# Side-chain requirements of a minibinder against a Streptomyces response regulator

The binder covers a largely helical surface of a response regulator transcription factor from an unclassified Streptomyces. A nonpolar patch there adjoins a polar region of charged side chains and exposed loop backbone. Nothing here has been assayed: all structures and effects on binding are computed predictions.

Target sequence: MDLENGGSGQGGEQFVSMLTPRERQVLNGIKEGYSNRMVGRVLGISECTVKVHLHSIFIKLGATSRTEAVVAGIRSGCISLH

Starting binder, 71 residues: QSPNSIKFRIFMSIYKIQKPKLKKEAKKIKKAAGDDSDDDDELDQLTTQLFLKKVKSNPDLNKLFQEVVNQ

Backbone model:
Amino acid sequence: MDLENGGSGQGGEQFVSMLTPRERQVLNGIKEGYSNRMVGRVLGISECTVKVHLHSIFIKLGATSRTEAVVAGIRSGCISLH
Amino acid sequence: QSPNSIKFRIFMSIYKIQKPKLKKEAKKIKKAAGDDSDDDDELDQLTTQLFLKKVKSNPDLNKLFQEVVNQ
């Protein structure tokens, strides 16, 4: 996604707006093989809340599948390869 | 387009080609475990894990994956 077009305040990389800390936790759980329900259990949030985070993650990464989101997330540095 | 962007798209195309077979395998795993539970999200998760496992075990695919995620 090319955000420089509409961006103001593009001073360096302030506000790494890609993923929030919670979104990174959710995506990392997906990478590790956890279902939405299990991610919720590990993080102490509902499965419904996990789905909301995943929706946001997909939009932010331009992903159309879990696999694409994981690969894109690692590529962008939002989560580590391990 | 940059070389990294092209490799990312090639890698994801390989996934898309393999996805139907991986999905069938994931369904077999769920059925063998007696799993009659949540459907689409868990199936998608297993499909993803089967693909990532294939990436780890296939040297050529792993090399492409490393190039995609590291440049």

Initially, the binder's first helix lays F8, F11, M12 and Y15 along the target helix bearing T67, E68 and V71. Its second helix reaches target I30 to N36, R66 and T67, while its third meets target I74, R75 and L81. Each candidate introduces swaps into the incumbent, the best binder so far.

## 1. S2F, Y15F, D38L and E42D

The predicted effect of these swaps on target engagement is a large improvement over the start. In the first helix, F15 still rests on target T67 but gives up tyrosine's hydrogen bond. Binder loop positions 2 and 38 make no lasting contact, D42 only grazes target S35, and binder D44 loses its salt bridge to target R66. These contacts do not explain the gain. All four swaps are carried forward.

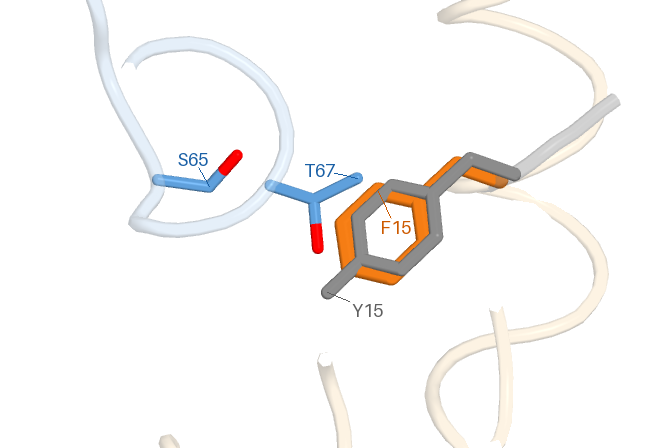
Y15F beside target S65 and T67, with the old side chain gray, the new one orange and target residues blue. Throughout, dashed lines are the polar contacts of just the one model drawn; the text goes by what most predictions agree on, which may be fewer bonds.

## 2. F8H, F15N and F51T

The thing to know about this candidate is that it greatly weakens the modelled interaction. In the incumbent, F8 lies against target E68, V71 and A72, while binder F15 and F51 meet target T67. With all three made more polar, no reliable bound arrangement emerges, plausibly because too much nonpolar surface is lost.

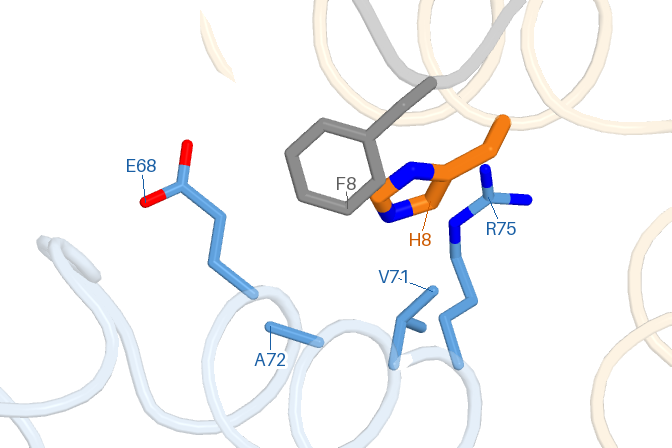
F8H with target E68, V71, A72 and R75.

## 3. M12Y, T48E, F65H and Q66I

With these swaps, predicted binding falls sharply, and the binder cannot be placed with confidence. Previously, M12 packs against target T67, E68 and V71, binder T48 hydrogen-bonds to T67, and binder F65 meets target V71 and L81. Binder Q66 is peripheral. Added bulk, charge or polarity could each be responsible, since all three helices change together.

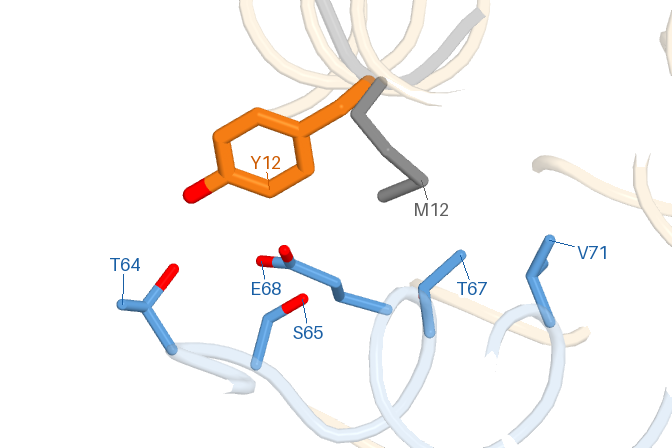
M12Y overlaid on the earlier design's pose, near target T67, E68 and V71.

## 4. N4S, F51K and Q66G

Computed engagement is much reduced relative to the incumbent, leaving no trustworthy pose. Binder N4 and Q66 only brush the target beforehand, whereas F51 in the second helix rests on target T67. Replacing that ring with charged lysine is the likeliest cause, though it is not tested alone.

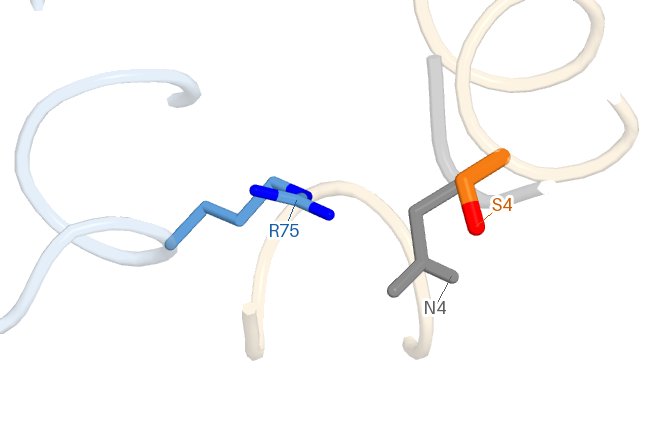
N4S beside target R75.

## 5. F15M and Q71N

This pair is predicted to weaken the interaction. M15 reaches target E68 as well as T67, and terminal N71 loses a faint contact with target R75. Binder K19 and D44 gain hydrogen bonds, but binder F8 loses its packing on target E68, V71 and A72. The new polar contacts apparently do not repay the loss of that aromatic packing.

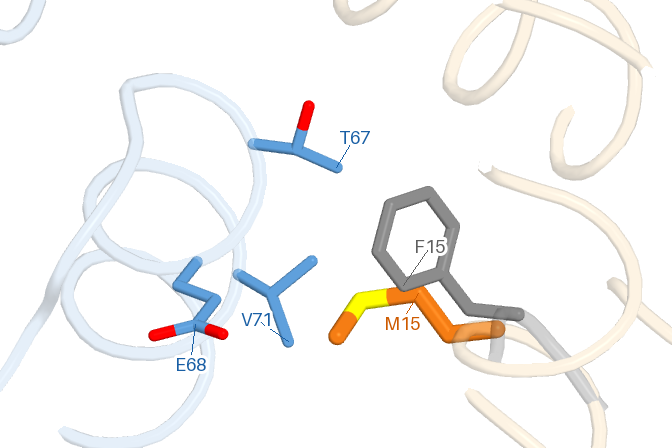
F15M with target T67, E68 and V71, the old binder overlaid on the new pose.

## 6. D44A, Q45W and F65M

Expected binding drops steeply, and no dependable complex is obtained. In the incumbent's second helix, Q45 hydrogen-bonds to target R66 and the backbone of I30 and Y34. Bulky tryptophan probably cannot reproduce this network. Losing the F65 ring from target V71 and L81 may also matter, while binder D44 has little contact to lose.

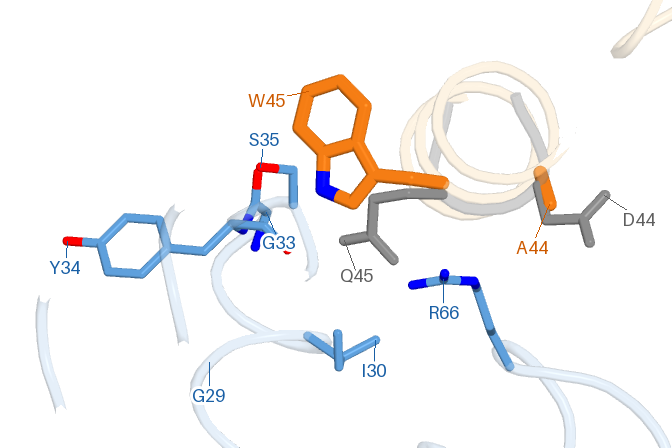
Q45W and D44A near target I30, G33, Y34 and R66.

## 7. K7N and F15Y

The modelled effect is reduced engagement relative to the incumbent. Y15 regains its hydrogen bond to target T67, and the backbone of binder P3 bonds to target R75, but binder F8 loses contact with target E68. Position 7 has no steady partner in either form. Together with the first candidate, this suggests that position 15 does better without the hydroxyl, which can be costly to strip of water.

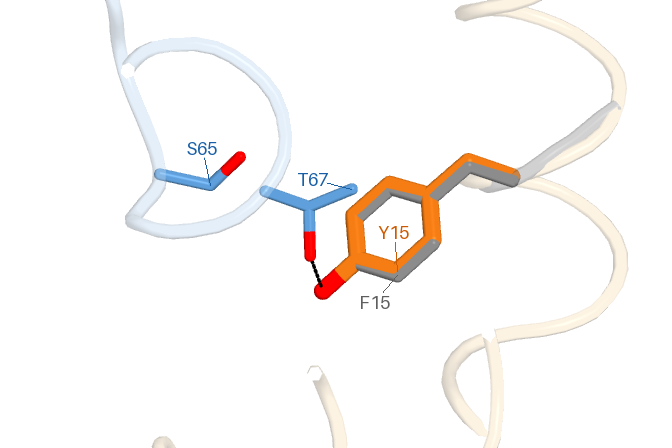
F15Y beside target S65 and T67.

## 8. F11M and F15S

These first-helix swaps weaken the computed interaction. M11 preserves packing on target V71, but the short S15 hardly reaches target T67, and binder F8 loses target A72. Binder D44 gains contacts with target S65 and R66 without rescuing the result. Lost cover over T67 is a reasonable explanation.

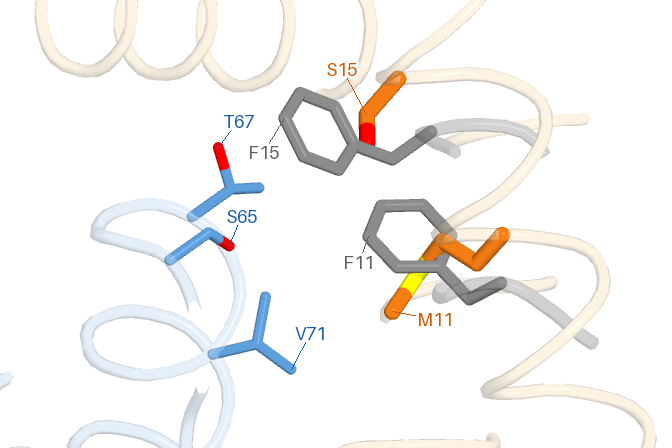
F15S and F11M with target S65, T67 and V71.

## 9. F8L and Q71L

Here predicted binding goes far down, with no convincing placement of the binder. Terminal Q71 only skims target R75 in the incumbent, so suspicion falls on position 8. Leucine remains hydrophobic but may lack the broad, flat face that spans target E68, V71 and A72.

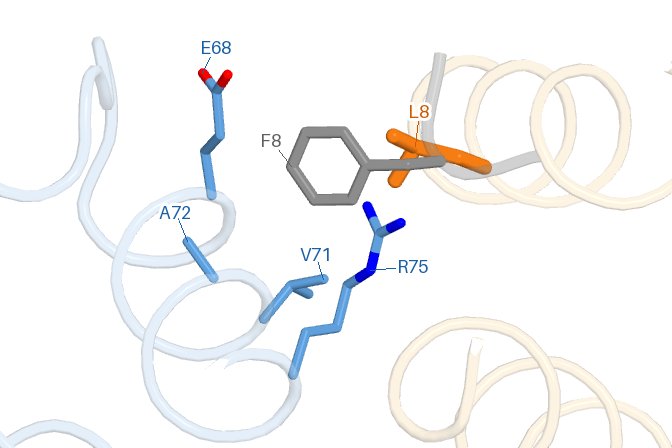
F8L with target E68, V71, A72 and R75.

## 10. F8Y, D44Y and V69M

Predicted engagement is greatly reduced, and the bound geometry is uncertain. The swaps add a hydroxyl to the ring lying on target V71 and A72, put a bulky residue near target R66, and lengthen the side chain against target I74. Any of these might crowd the interface.

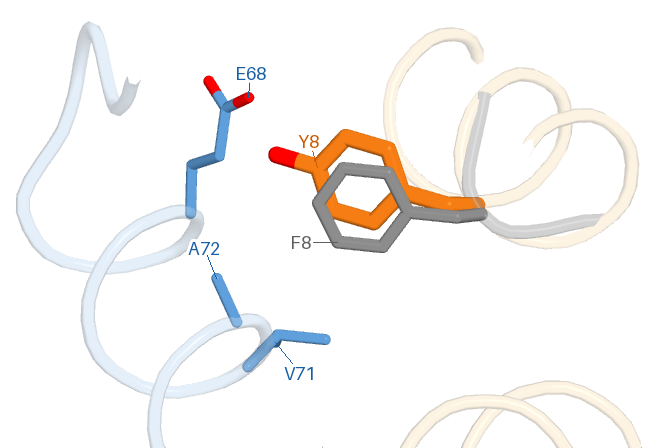
F8Y overlaid on the earlier design's pose, with target E68, V71 and A72.

## 11. F8H and Q45M

The main point about this pair is that it severely weakens the modelled interaction, yielding no credible pose. Histidine makes the ring facing target V71 and A72 smaller and more polar. Methionine removes the amide that bonds to the target's backbone and R66. Each site plausibly receives chemistry better suited to the other.

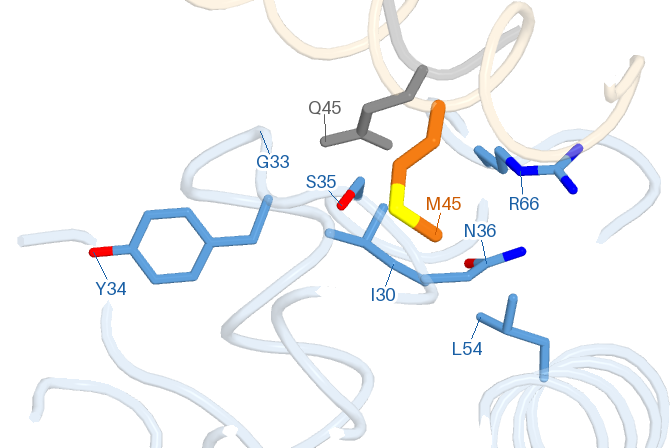
Q45M among target I30, G33, Y34, N36 and R66.

## 12. M12Y, D42Y, Q45L and T48D

Computed binding declines heavily, and the complex is too uncertain for its contacts to be read. Leucine cannot make the side-chain hydrogen bonds of Q45, and aspartate puts a charge where T48 fits against target R66 and T67. The tyrosines add bulk at well-packed position 12 and marginal position 42. Their contributions cannot be separated.

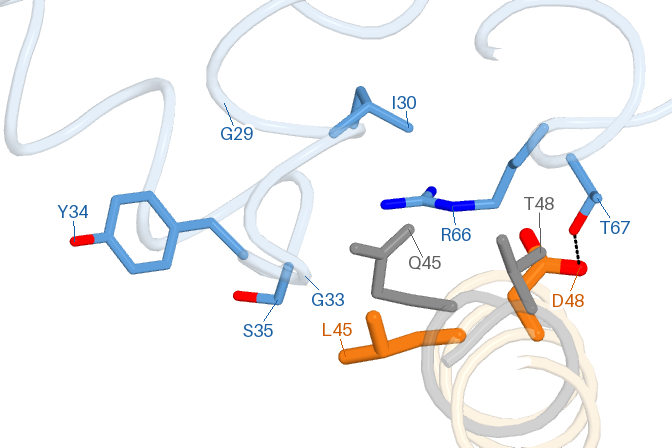
Q45L and T48D near target I30, Y34, R66 and T67.

## 13. N4F, D44S, T48I and Q71S

The expected effect on engagement is a large reduction, without a reliable pose. Of the replaced residues, only T48 makes substantial contact. Isoleucine keeps its branched shape but is larger and lacks the hydroxyl, which suggests that the hydrogen bond to target T67, or the close fit around it, matters.

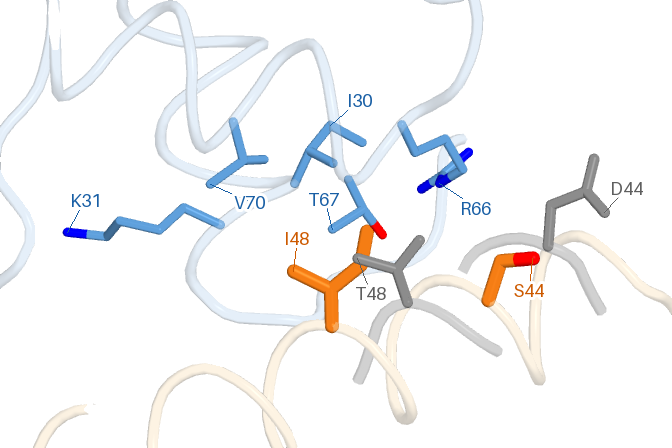
T48I and D44S with target I30, R66, T67 and V70.

## 14. D39P and Q71D

These loop swaps strongly weaken the predicted interaction. Locally both look helpful: P39 removes a negative charge near target E47, and D71 turns a glancing contact with target R75 into a salt bridge. Binder Q1 also meets the target's own F15. However, binder D41 loses its bonds to target N36 and R66, and binder Q45 stops packing on target I30. These second-helix losses may outweigh the gains at the edges.

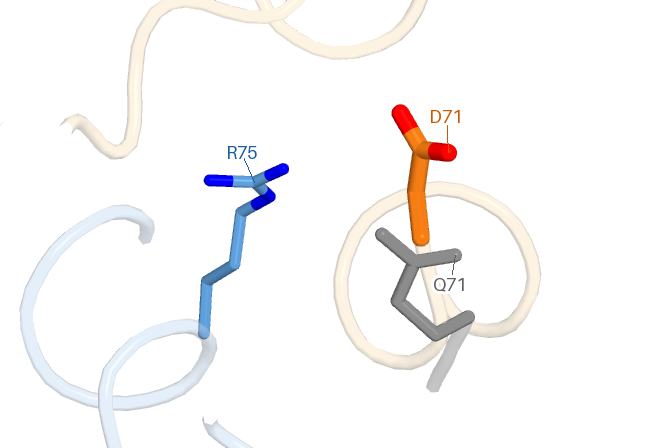
Q71D beside target R75.

## 15. Q1S and F11L

With this pair, predicted binding goes up. Position 1 has no steady contact before or after, L11 touches target V71 more lightly than phenylalanine does, and binder M12 loses its packing on target T67. The contacts offer no clear reason for the improvement. Both swaps join the incumbent.

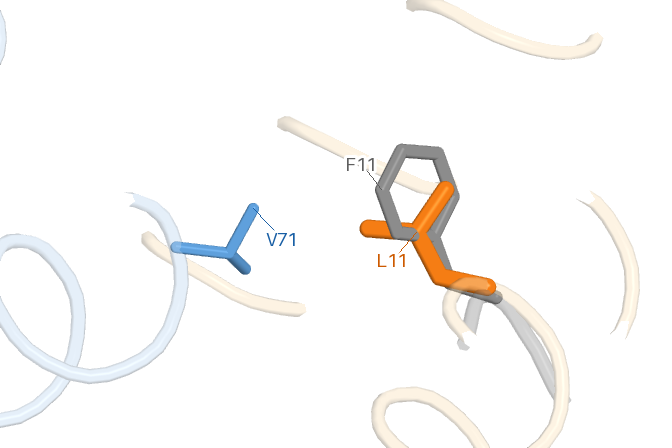
F11L beside target V71.

## 16. P3V and M12Y

Modelled engagement is far below that of the new incumbent, and no secure pose is found. Binder P3 has no lasting partner beforehand, while M12 lies against target E68 and V71. As in candidates 3 and 12, a rigid tyrosine may fit poorly where flexible methionine sits, although other swaps accompany it each time.

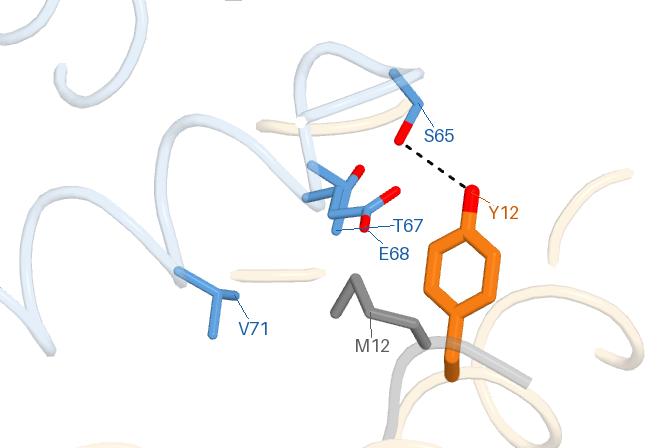
M12Y with target S65, T67, E68 and V71.

## 17. Q45N and Q49A

These second-helix swaps strengthen the computed interaction. The shorter N45 keeps hydrogen bonds to target R66 and the Y34 backbone, gives up those to the I30 and G33 backbone, and adds one to target N36. A49 trades glutamine's bonds to the target's I30 and K31 backbone for packing on E32.

Binder D41 and D42 gain packing on target R66 and S35, so the smaller residues may let this helix settle closer. Binder M12 regains target T67, though it and F8 shed other contacts. Both swaps are kept.

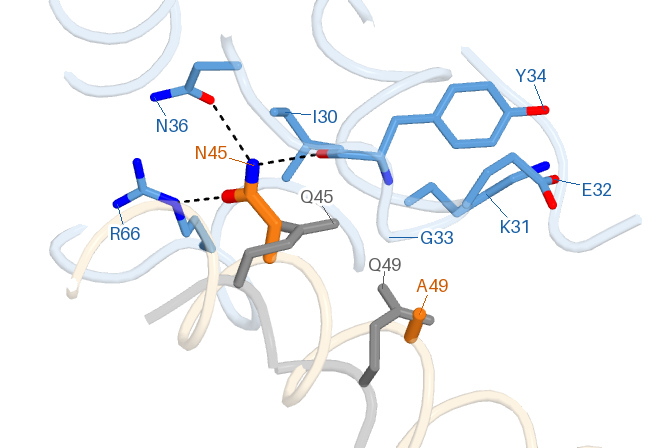
Q45N and Q49A with target I30 to Y34, N36 and R66.

## 18. P3F, D39P and D44E

Expected binding rises with this set. Where proline has no steady contact, F3 extends from the binder's N-terminal loop onto target G62, A63, E68 and A72. P39 again removes the like charge near target E47, and E44 touches target R66 less than aspartate does. Binder F65 gains target V71, while binder M12 and F51 lose target E68 and T67, respectively.

The new aromatic packing is the most plausible source of the gain, but it is not isolated. All three swaps are carried forward.

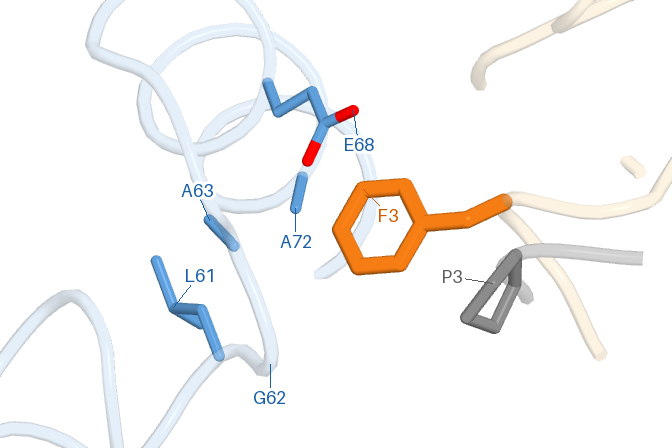
P3F with target L61, G62, A63, E68 and A72.

## 19. E44W and T48S

The predicted effect is reduced engagement relative to the incumbent. Despite its size, W44 merely grazes target R66, as glutamate does. S48 keeps the hydrogen bond to target T67 but loses threonine's packing on T67 and V70. This suggests that the methyl group contributes alongside the hydroxyl. Neither swap is kept.

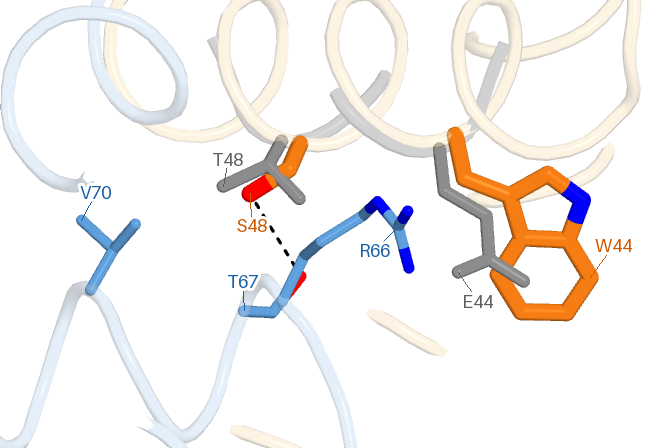
T48S and E44W with target R66, T67 and V70.

## The best design and what the predictions favor

Candidate 18 is the best overall, with a confidently modelled interface and far better predicted binding than the start. It carries Q1S, S2F, P3F, F11L, Y15F, D38L, D39P, E42D, D44E, Q45N and Q49A.

Final sequence: SFFNSIKFRILMSIFKIQKPKLKKEAKKIKKAAGDDSLPDDDLENLTTALFLKKVKSNPDLNKLFQEVVNQ

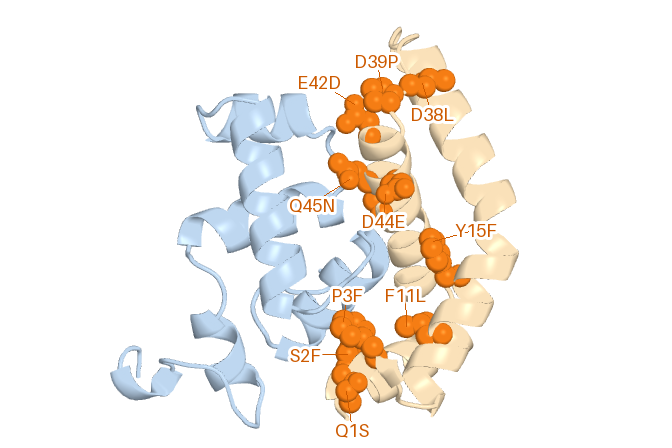
The whole final complex, with the target pale blue, the binder pale orange and side chains that differ from the start as orange spheres.

Because swaps always come in groups, preferences at single positions are inferences. Along the target helix from T67 to R75, the predictions favor nonpolar cover: phenylalanine at binder positions 8 and 15, methionine at 12, and additional rings from loop positions 2 and 3. Binder F65 and V69 extend this cover over target I74 and L81.

Against the polar region, they favor compact hydrogen-bonding residues. Binder D41 pairs with target N36 and R66, and an amide at 45, asparagine in the best design, links those residues to the target's Y34 backbone. Threonine at 48 supplies both a hydroxyl and packing at target T67. Binder positions 11 and 49 accept smaller side chains.

The predictions argue against replacing binder F8, F15 or T48, putting tyrosine at 12, removing the amide at 45, or making 51 polar. They also disfavor gaining a hydrogen bond or salt bridge at the cost of packing by F8 or of the polar network around target N36 and R66.